Reading a Nanobody Interface One Substitution at a Time

How does a small antibody domain hold on to a surface that is greasy in one spot and charged in the next? That is the problem posed by this target, a DUF2384 domain-containing protein from a Gammaproteobacteria bacterium. Much of the site is helical, with oily side chains set among acids and bases, and a flexible stretch near the start of the chain adds more oily residues along one edge. A binder has to cover the nonpolar patches without stranding polar groups or putting matching charges side by side.

The binder is a nanobody, which reaches its target mainly through three loops, CDR1, CDR2 and CDR3. Each round makes one or two substitutions in the parent sequence, meaning the best design so far. Structures and outcomes alike are computed: every result here is a forecast of how binding changes, and none has been measured. Residues are numbered sequentially along each chain as shown.

Target sequence: MVFEITDDTSDPRRLTQSVLQVIDLLDMYQAELARVLCLQCGDIGELVSAQRCLVTDTRAWEQAQLFVRFYRLLYDRMSSDGVAMRHWLRVENAALGGVPHLMIVDENRLADVVSYLERTE
Starting nanobody: QVKLEESGGGLVQAGGSLRLSCAASERSLRDYFMAWFRQAPGAEREFVAVIGPRQGNAYYADSVKGRFTISRDNAKVTVYLQMNNLKREDTAVYFCAVFSPLLLFNLSEDYYYWGQGTQVTVSS

Structure prediction before any mutation:
Amino acid sequence: MVFEITDDTSDPRRLTQSVLQVIDLLDMYQAELARVLCLQCGDIGELVSAQRCLVTDTRAWEQAQLFVRFYRLLYDRMSSDGVAMRHWLRVENAALGGVPHLMIVDENRLADVVSYLERTE
Amino acid sequence: QVKLEESGGGLVQAGGSLRLSCAASERSLRDYFMAWFRQAPGAEREFVAVIGPRQGNAYYADSVKGRFTISRDNAKVTVYLQMNNLKREDTAVYFCAVFSPLLLFNLSEDYYYWGQGTQVTVSS
Repeated sequence: MVFEITDDTSDPRRLTQSVLQVIDLLDMYQAELARVLCLQCGDIGELVSAQRCLVTDTRAWEQAQLFVRFYRLLYDRMSSDGVAMRHWLRVENAALGGVPHLMIVDENRLADVVSYLERTE
Repeated sequence: QVKLEESGGGLVQAGGSLRLSCAASERSLRDYFMAWFRQAPGAEREFVAVIGPRQGNAYYADSVKGRFTISRDNAKVTVYLQMNNLKREDTAVYFCAVFSPLLLFNLSEDYYYWGQGTQVTVSS
């Protein structure tokens, strides 16, 4: 059986594992994931140690789904090129109006970045 | 084509140590999660440890936590498994595996690439 990194799941273990793998693939820190999910740093530690999972119908769950969706959109756009994906994330994007990494982590604009990727090719 | 080559297996007494290595033939595998699995005679293949490509986040099966350490050298595209305080139940063929950036690591056998395996035998 094959389990994918996906935002289209109701399984808390799968979504939790998805966001943890995505941050490593994008060269992001656990502290940055806490900011993306609107969680405390201690909460991320519990997810990493498998003491608990993300909880459905919470802000963190919704942000996790958007974050995984962001990864999948970027993966497709960059033709599976991890180097290009990590670079895109960290370079000023004039059409988007900022550096995507800063928008996602510091500015609480993950939804804007996802919308941008959905509207463009 | 892509090849994974494990080495470092052998016969060791209980309480001893071994270090396994797995070298990947393709530099593109630097961006993949890399893992060790093992299969004892008559048993299903089981997850041992996995390590991420950029941050080096590592995850372990409960049975090996505190005794085994996974690490990687991206310049050589090589993953290692340091096995300490070996027990008879650690006897198995150890397989290296890589995971596509779209796949969750898991206990299934549905990975893109597997090595041929290296035998570890722990005598009492």

In the starting model, the binder's CDR1 residue Asp31 forms a salt bridge with the target's Arg86, and its neighbor Phe33 rests on Gln21, Asp24 and Leu25. CDR2 gathers around the target's Asp24 and Asp27. CDR3 lays a run of leucines and Phe105 along the target's early residues and the helix containing Gln17 and Gln21.

Q: In CDR2, Arg54Trp trades a positive charge for a broad aromatic ring. How does the design respond?

A: It is predicted to bind more tightly, and Trp54 joins the parent sequence. Arg54 touches the target's Asp24, Leu25, Asp27 and Arg86, but it also brings its positive charge close to that of Arg86. Trp54 still covers Leu25, Asp27 and Arg86, and the backbone hydrogen bond to Asp24 survives. A likely reason for the gain is that the clash of like charges is gone.

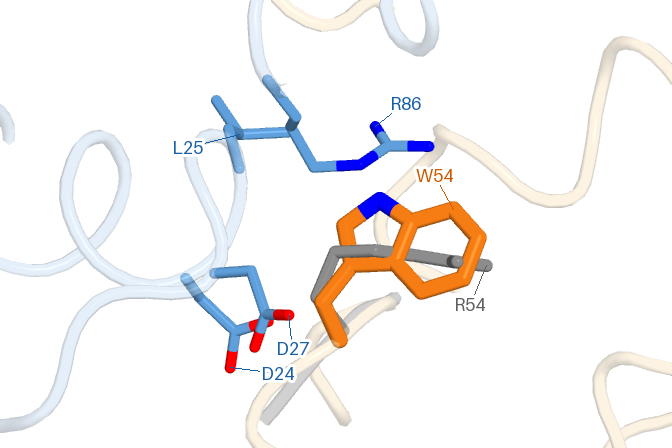
Close-up of Arg54Trp, with the old side chain in gray, the new one in orange and the target's Asp24, Leu25, Asp27 and Arg86 in blue. Dashes in these pictures mark polar contacts in a single prediction; the discussion ignores those that don't recur across predictions.

Q: What if Trp54Arg is combined with Ser108Glu, which puts an acid in CDR3?

A: Predicted binding is much weaker, so the parent sequence stands. In the parent, Trp54 covers Leu25, Asp27 and Arg86, while the side chain of Ser108 hydrogen-bonds to the backbone of the target's Phe3. The model finds no clear placement for the variant, so its new contacts can't be read. Nor can the loss be divided between the two substitutions.

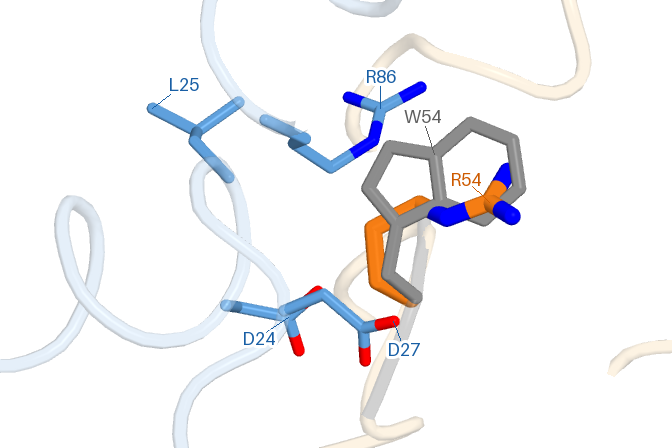
Close-up of Trp54Arg beside the target's Asp24, Leu25, Asp27 and Arg86.

Q: Trp54Arg can also be paired with Asn57Ile, which swaps a polar CDR2 side chain for an oily one. Where does that lead?

A: The modelled interaction gets much weaker, and the pair is dropped. Arg54 gains a salt bridge with the target's Asp27 but again sits near Arg86. Asn57 had hydrogen bonds to Asp24, through both backbone and side chain, and to Gln30; Ile57 gives these up and rests on Ile23 instead. One plausible reading is that the new oily contact doesn't repay the lost hydrogen bonds, though the return of Arg54 may matter as much.

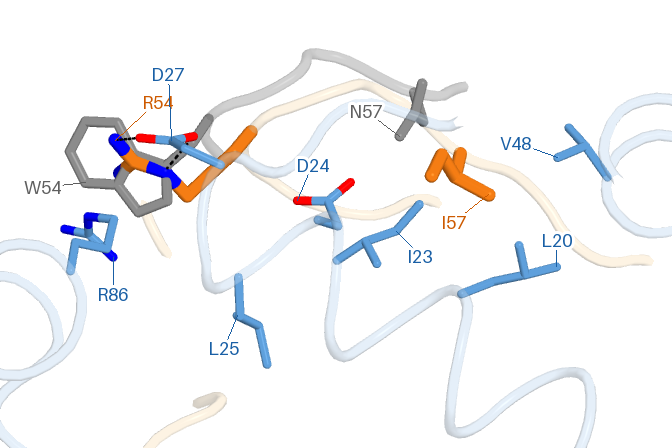
Close-up of Trp54Arg and Asn57Ile near the target's Leu20, Ile23, Asp24, Leu25, Asp27, Val48 and Arg86.

Q: Phe99Lys and Tyr112Ala change two aromatic CDR3 residues that have no steady contact with the target. Does that leave them free to vary?

A: Not as a pair: the variant scores far below the parent sequence in predicted binding and is set aside. Lys99 does pick up a hydrogen bond to the target's Gln21, while Ala112 still touches nothing steadily. Elsewhere, Asn57 loses its side-chain hydrogen bond to Asp24, Pro101 leaves Tyr75, and Leu102 loses its backbone pairing with Ile5. The cost may lie in these knock-on losses.

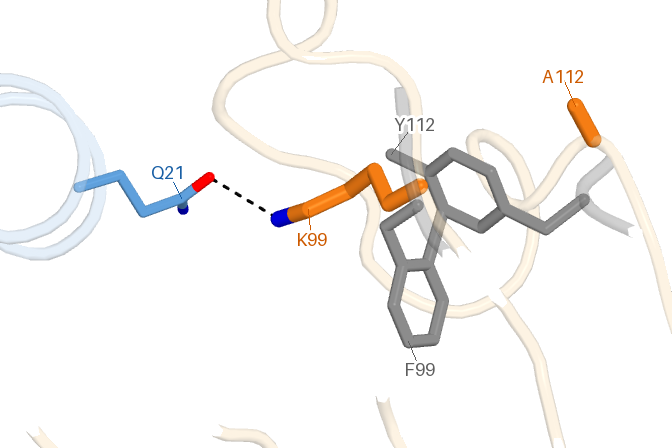
Close-up of Phe99Lys and Tyr112Ala with the target's Gln21.

Q: And Phe99Lys by itself?

A: It is predicted to bind much more weakly, so Phe99 stays. Lys99 makes the same hydrogen bond to Gln21, but the whole pose shifts, and again Asn57 loses its hydrogen bond to Asp24 and Leu102 its pairing with Ile5. In this parent, then, the lysine alone is enough to do harm. A residue with no steady contact may still help hold the loop in shape.

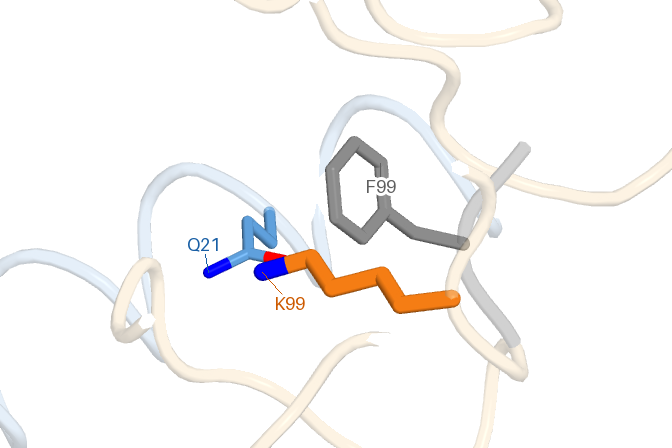
Close-up of Phe99Lys with the target's Gln21.

Q: Further along CDR3, Leu107Asn replaces an oily side chain with a polar one of similar size. What follows?

A: Predicted binding is sharply reduced, and Leu107 is kept. The contacts don't explain this. Asn107 still touches the target's Phe3, as Leu107 does, and its side chain adds a hydrogen bond to the backbone of Met1, as does the side chain of nearby Glu109. Perhaps a polar group is simply a poorer partner for Phe3 than leucine is.

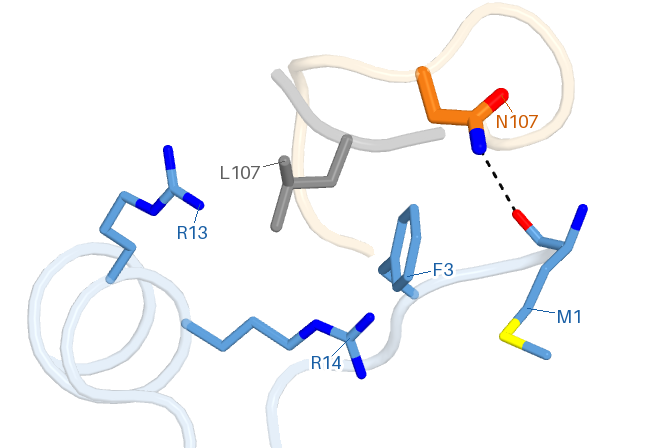
Close-up of Leu107Asn near the target's Met1, Phe3, Arg13 and Arg14.

Q: Leu103Ala trims a CDR3 side chain while Glu109Tyr swaps an acid for an aromatic. How does the pair fare?

A: Much worse than the parent sequence in predicted binding, so neither is carried forward. Leu103 lies against the target's Glu4 and hydrogen-bonds to Gln21 through its backbone; Glu109 pairs backbone to backbone with Met1. The variant's placement is too uncertain to show what becomes of these contacts. Lost bulk at 103 may contribute, but the round can't separate the two changes.

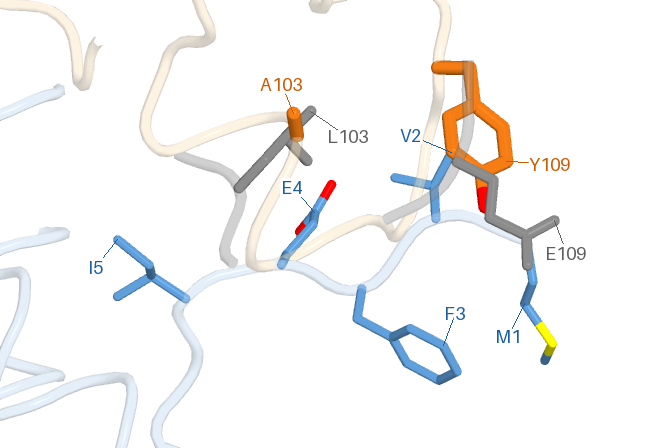
Close-up of Leu103Ala and Glu109Tyr, laid onto the earlier design's pose, with the target's Met1, Val2, Phe3, Glu4 and Ile5.

Q: Trp54Tyr keeps an aromatic ring in CDR2 but makes it smaller and adds a hydroxyl. Is that an even trade?

A: No, the modelled interaction gets much weaker, and Trp54 remains. Tyr54 still covers the target's Leu25, Asp27 and Arg86 and even gains a hydrogen bond to Arg86. What disappears is the set of backbone hydrogen bonds to Asp24 from positions 54, 56 and 57. Losing that anchor probably outweighs the new bond.

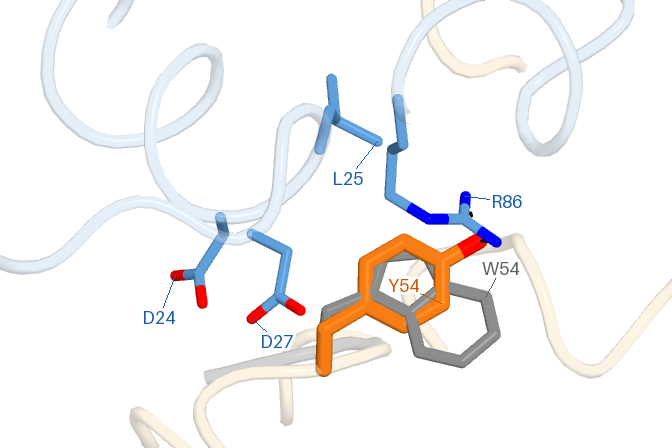
Close-up of Trp54Tyr with the target's Asp24, Leu25, Asp27 and Arg86.

Q: In the middle of CDR3, Leu104Ile reshapes an oily side chain and Phe105Ser removes an aromatic ring. What happens?

A: The pair is predicted to bind far more weakly and is rejected. Leu104 pairs with the backbone of the target's Phe3 and touches residues from Phe3 to Ser18, while Phe105 covers Gln17 and Gln21. No dependable placement emerges for the variant. Serine is too small to replace phenylalanine's cover, which may be part of the problem, but the effect of Leu104Ile remains unknown.

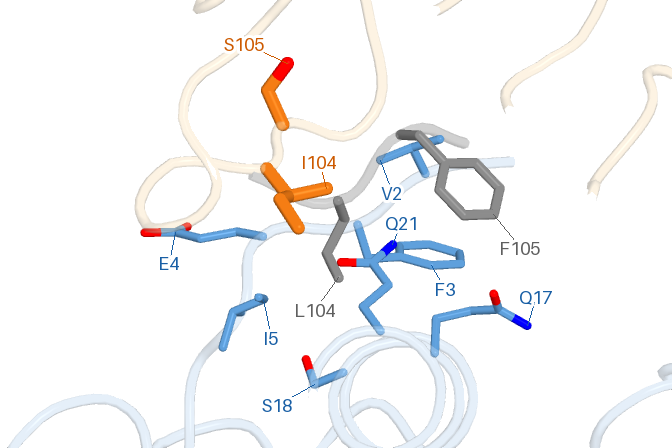
Close-up of Leu104Ile and Phe105Ser near the target's Val2, Phe3, Glu4, Ile5, Gln17, Ser18 and Gln21.

Q: Ser100Arg adds a long, charged side chain to CDR3, and Tyr112Ala comes with it. What does this pair do?

A: Predicted binding is stronger, and both substitutions enter the parent sequence. Neither Ser100 nor Tyr112 had a steady contact, whereas Arg100 and Ala112 both rest on the target's Phe3. The pose shifts, bringing the binder's Leu29 and Tyr32 to Met1, at the price of some contacts with Asp24, Leu25 and Gln30. Better cover of the oily residues near the start of the target may explain the gain, though credit can't be split between the two.

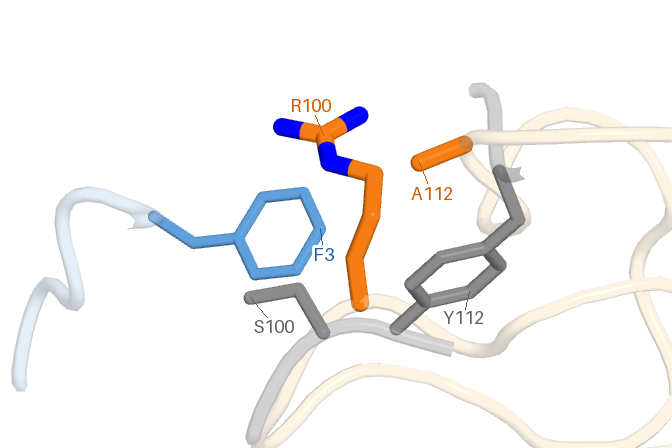
Close-up of Ser100Arg and Tyr112Ala with the target's Phe3.

Q: Gln55Asn shortens a CDR2 side chain without changing its chemistry. Does the length matter?

A: It seems to: predicted binding is weaker, and Gln55 stays. Gln55 touches the target's Asp24, Asp27, Met28 and Tyr29 and hydrogen-bonds to Asp27 through its side chain. Asn55 keeps the backbone hydrogen bond to Asp24 and reaches the backbone of Met28, but loses the hydrogen bond to Asp27 and much of the surrounding contact. The shorter side chain probably covers too little.

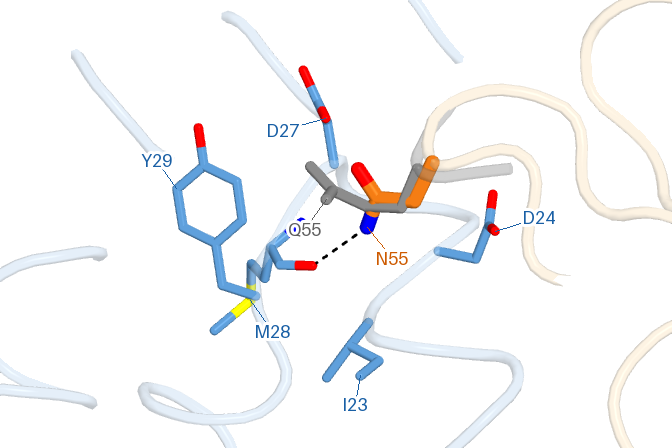
Close-up of Gln55Asn near the target's Ile23, Asp24, Asp27, Met28 and Tyr29.

Q: Trp54Arg and Asn57Ile now return together, in a parent sequence that carries Arg100 and Ala112. Does the new background change the result?

A: It doesn't; the pair again scores far below the parent in predicted binding. Arg54 once more gains a salt bridge with the target's Asp27 while crowding Arg86, and Ile57 meets Ile23 but loses its hydrogen bonds to Asp24. Contacts also vanish between the binder's Tyr32 and Met1, and between Tyr59 and Val48. The like charges at Arg86 may again be part of the cost.

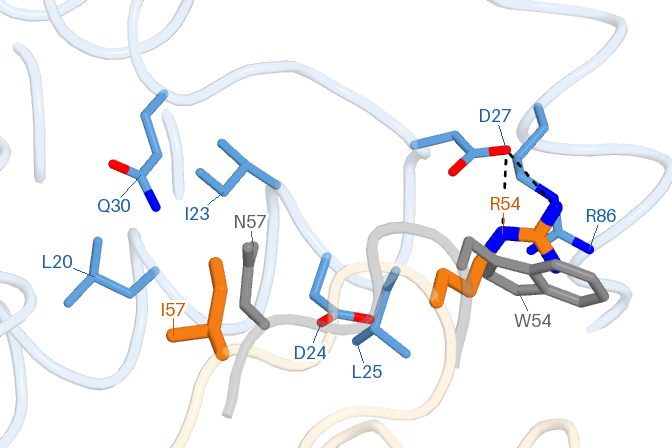
Close-up of Trp54Arg and Asn57Ile with the target's Leu20, Ile23, Asp24, Leu25, Asp27, Gln30 and Arg86.

Q: What if Trp54 is left alone and Asn57Ile is joined by Phe99Lys?

A: This pair is predicted to bind more tightly, and it becomes part of the parent sequence. Ile57 touches the target's Ile23 and Asp24 and, this time, keeps its backbone hydrogen bond to Asp24. Lys99 rests on Gln21, as Phe99 did. Trp54 now touches Asp24 too, and Asn106 hydrogen-bonds to Arg13. An oily side chain beside Ile23 is a sensible match, but the round doesn't show which substitution helps.

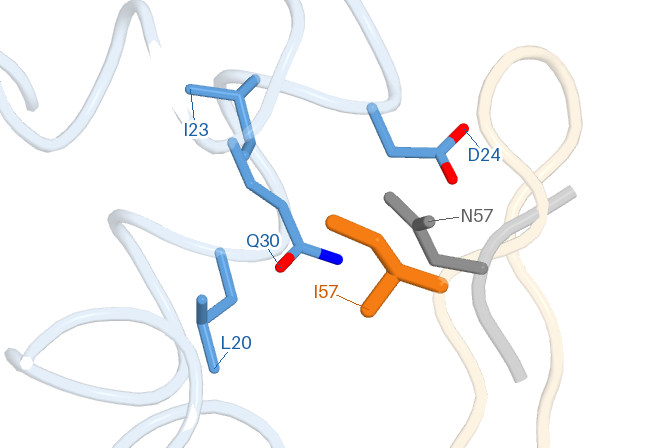
Close-up of Asn57Ile near the target's Leu20, Ile23, Asp24 and Gln30.

Q: Pro53Ile and Phe105Leu both exchange one nonpolar side chain for another. Is oiliness enough?

A: Apparently not, since predicted binding is greatly reduced and the parent sequence is kept. Pro53 rests on the target's Leu25; Phe105 covers Gln17 and Gln21 and hydrogen-bonds to Gln17 through its backbone. The variant can't be placed clearly, so the fate of these contacts is unknown. Leucine lacks the aromatic ring of phenylalanine, which may matter, but Pro53Ile could be equally to blame.

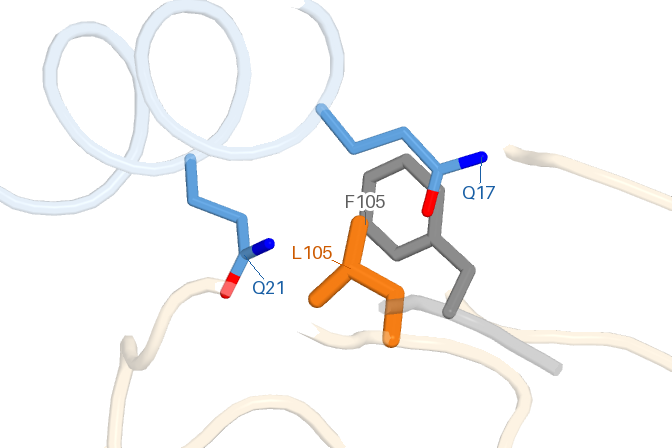
Close-up of Phe105Leu, laid onto the earlier design's pose, with the target's Gln17 and Gln21.

Q: Trp54Ala removes a large ring, and Ile57Thr brings back some polarity. Where does the balance fall?

A: Predicted binding is essentially unchanged, so the parent sequence stays as it is. Ala54 keeps the backbone hydrogen bond to the target's Asp24 but touches only Arg86. Thr57 leaves Ile23 and gains a side-chain hydrogen bond to Asp24. Meanwhile Asp31 trades its salt bridge with Arg86 for a hydrogen bond to the backbone of Gly82, and sits near the like-charged Asp81. Gains and losses may simply cancel.

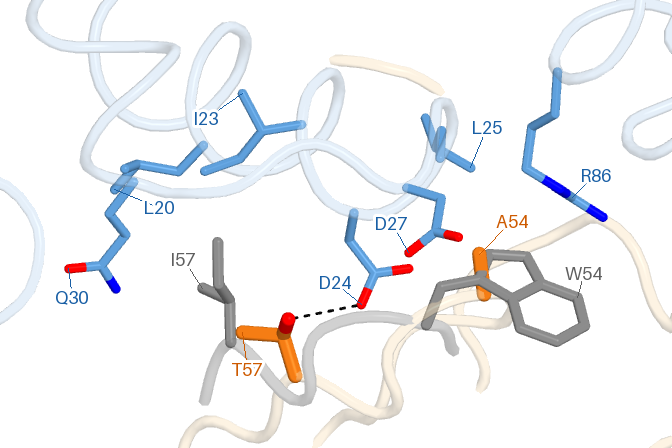
Close-up of Trp54Ala and Ile57Thr near the target's Leu20, Ile23, Asp24, Leu25, Asp27, Gln30 and Arg86.

Q: Gln55Tyr puts a bulky aromatic ring where a slim polar side chain sits. Can the site take it?

A: The prediction says no: the modelled interaction gets much weaker, and Gln55 is retained. In the parent, Gln55 fits among Asp24, Asp27, Met28 and Tyr29, with a side-chain hydrogen bond to Asp27. The model gives no reliable position for Tyr55. Its size is a likely obstacle.

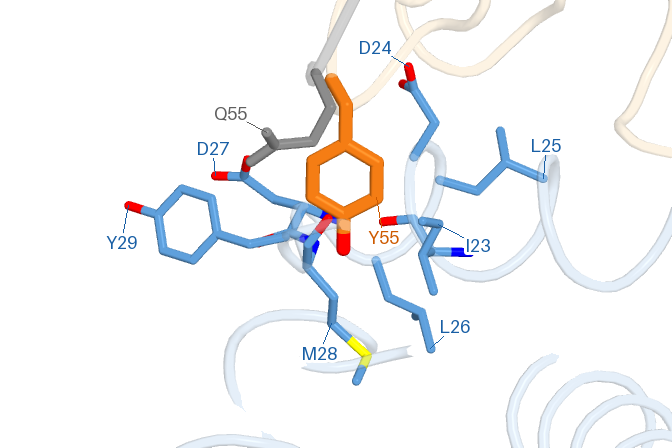
Close-up of Gln55Tyr, laid onto the earlier design's pose, with the target's Ile23, Asp24, Leu25, Leu26, Asp27, Met28 and Tyr29.

The overall best is therefore the design carrying Arg54Trp, Asn57Ile, Phe99Lys, Ser100Arg and Tyr112Ala. Its predicted binding is far stronger than that of the starting nanobody.

Best design: QVKLEESGGGLVQAGGSLRLSCAASERSLRDYFMAWFRQAPGAEREFVAVIGPWQGIAYYADSVKGRFTISRDNAKVTVYLQMNNLKREDTAVYFCAVKRPLLLFNLSEDYAYWGQGTQVTVSS

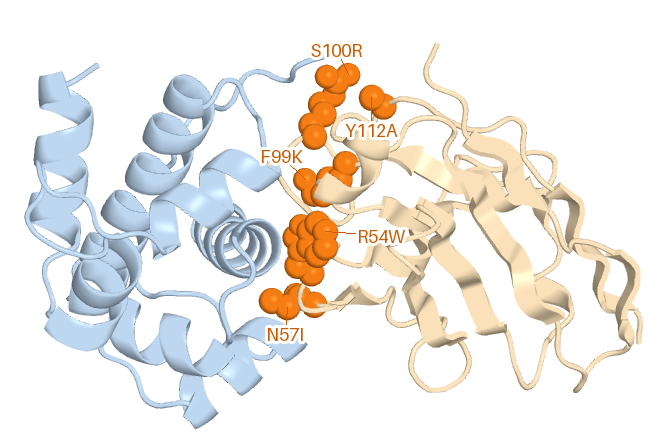
The whole final complex, with the target in pale blue, the binder in pale orange and the side chains that differ from the start as orange spheres.

What does this target want from a binder? The predictions favor a CDR2 that holds Asp24 through its backbone while its side chains suit their neighbors. At position 54, tryptophan does better than arginine or tyrosine, and a positive charge close to Arg86 is best avoided. Still, alanine there holds level when threonine sits at 57, so the large ring may not be essential. Position 55 gives the clearest lesson: it wants glutamine, since asparagine is weaker and tyrosine much weaker. At 57, isoleucine can sit against Ile23, but it appears only in the company of other changes, and it fares well where the backbone hydrogen bond to Asp24 survives.

In CDR3, the predictions favor oily side chains. Leucine at 107 beats asparagine, and phenylalanine at 105 looks worth keeping, because both rounds that replace it fail, though each also changes another residue. Leucines 103 and 104 deserve the same caution for the same reason. Near Phe3, arginine at 100 and alanine at 112 work as a pair, with their separate shares unknown. Lysine at 99 depends on its surroundings: harmful alone in an early parent, yet part of a later gain. The thing to avoid is judging a substitution by its new contact alone, because several rounds add a hydrogen bond or salt bridge and are still predicted to bind more weakly.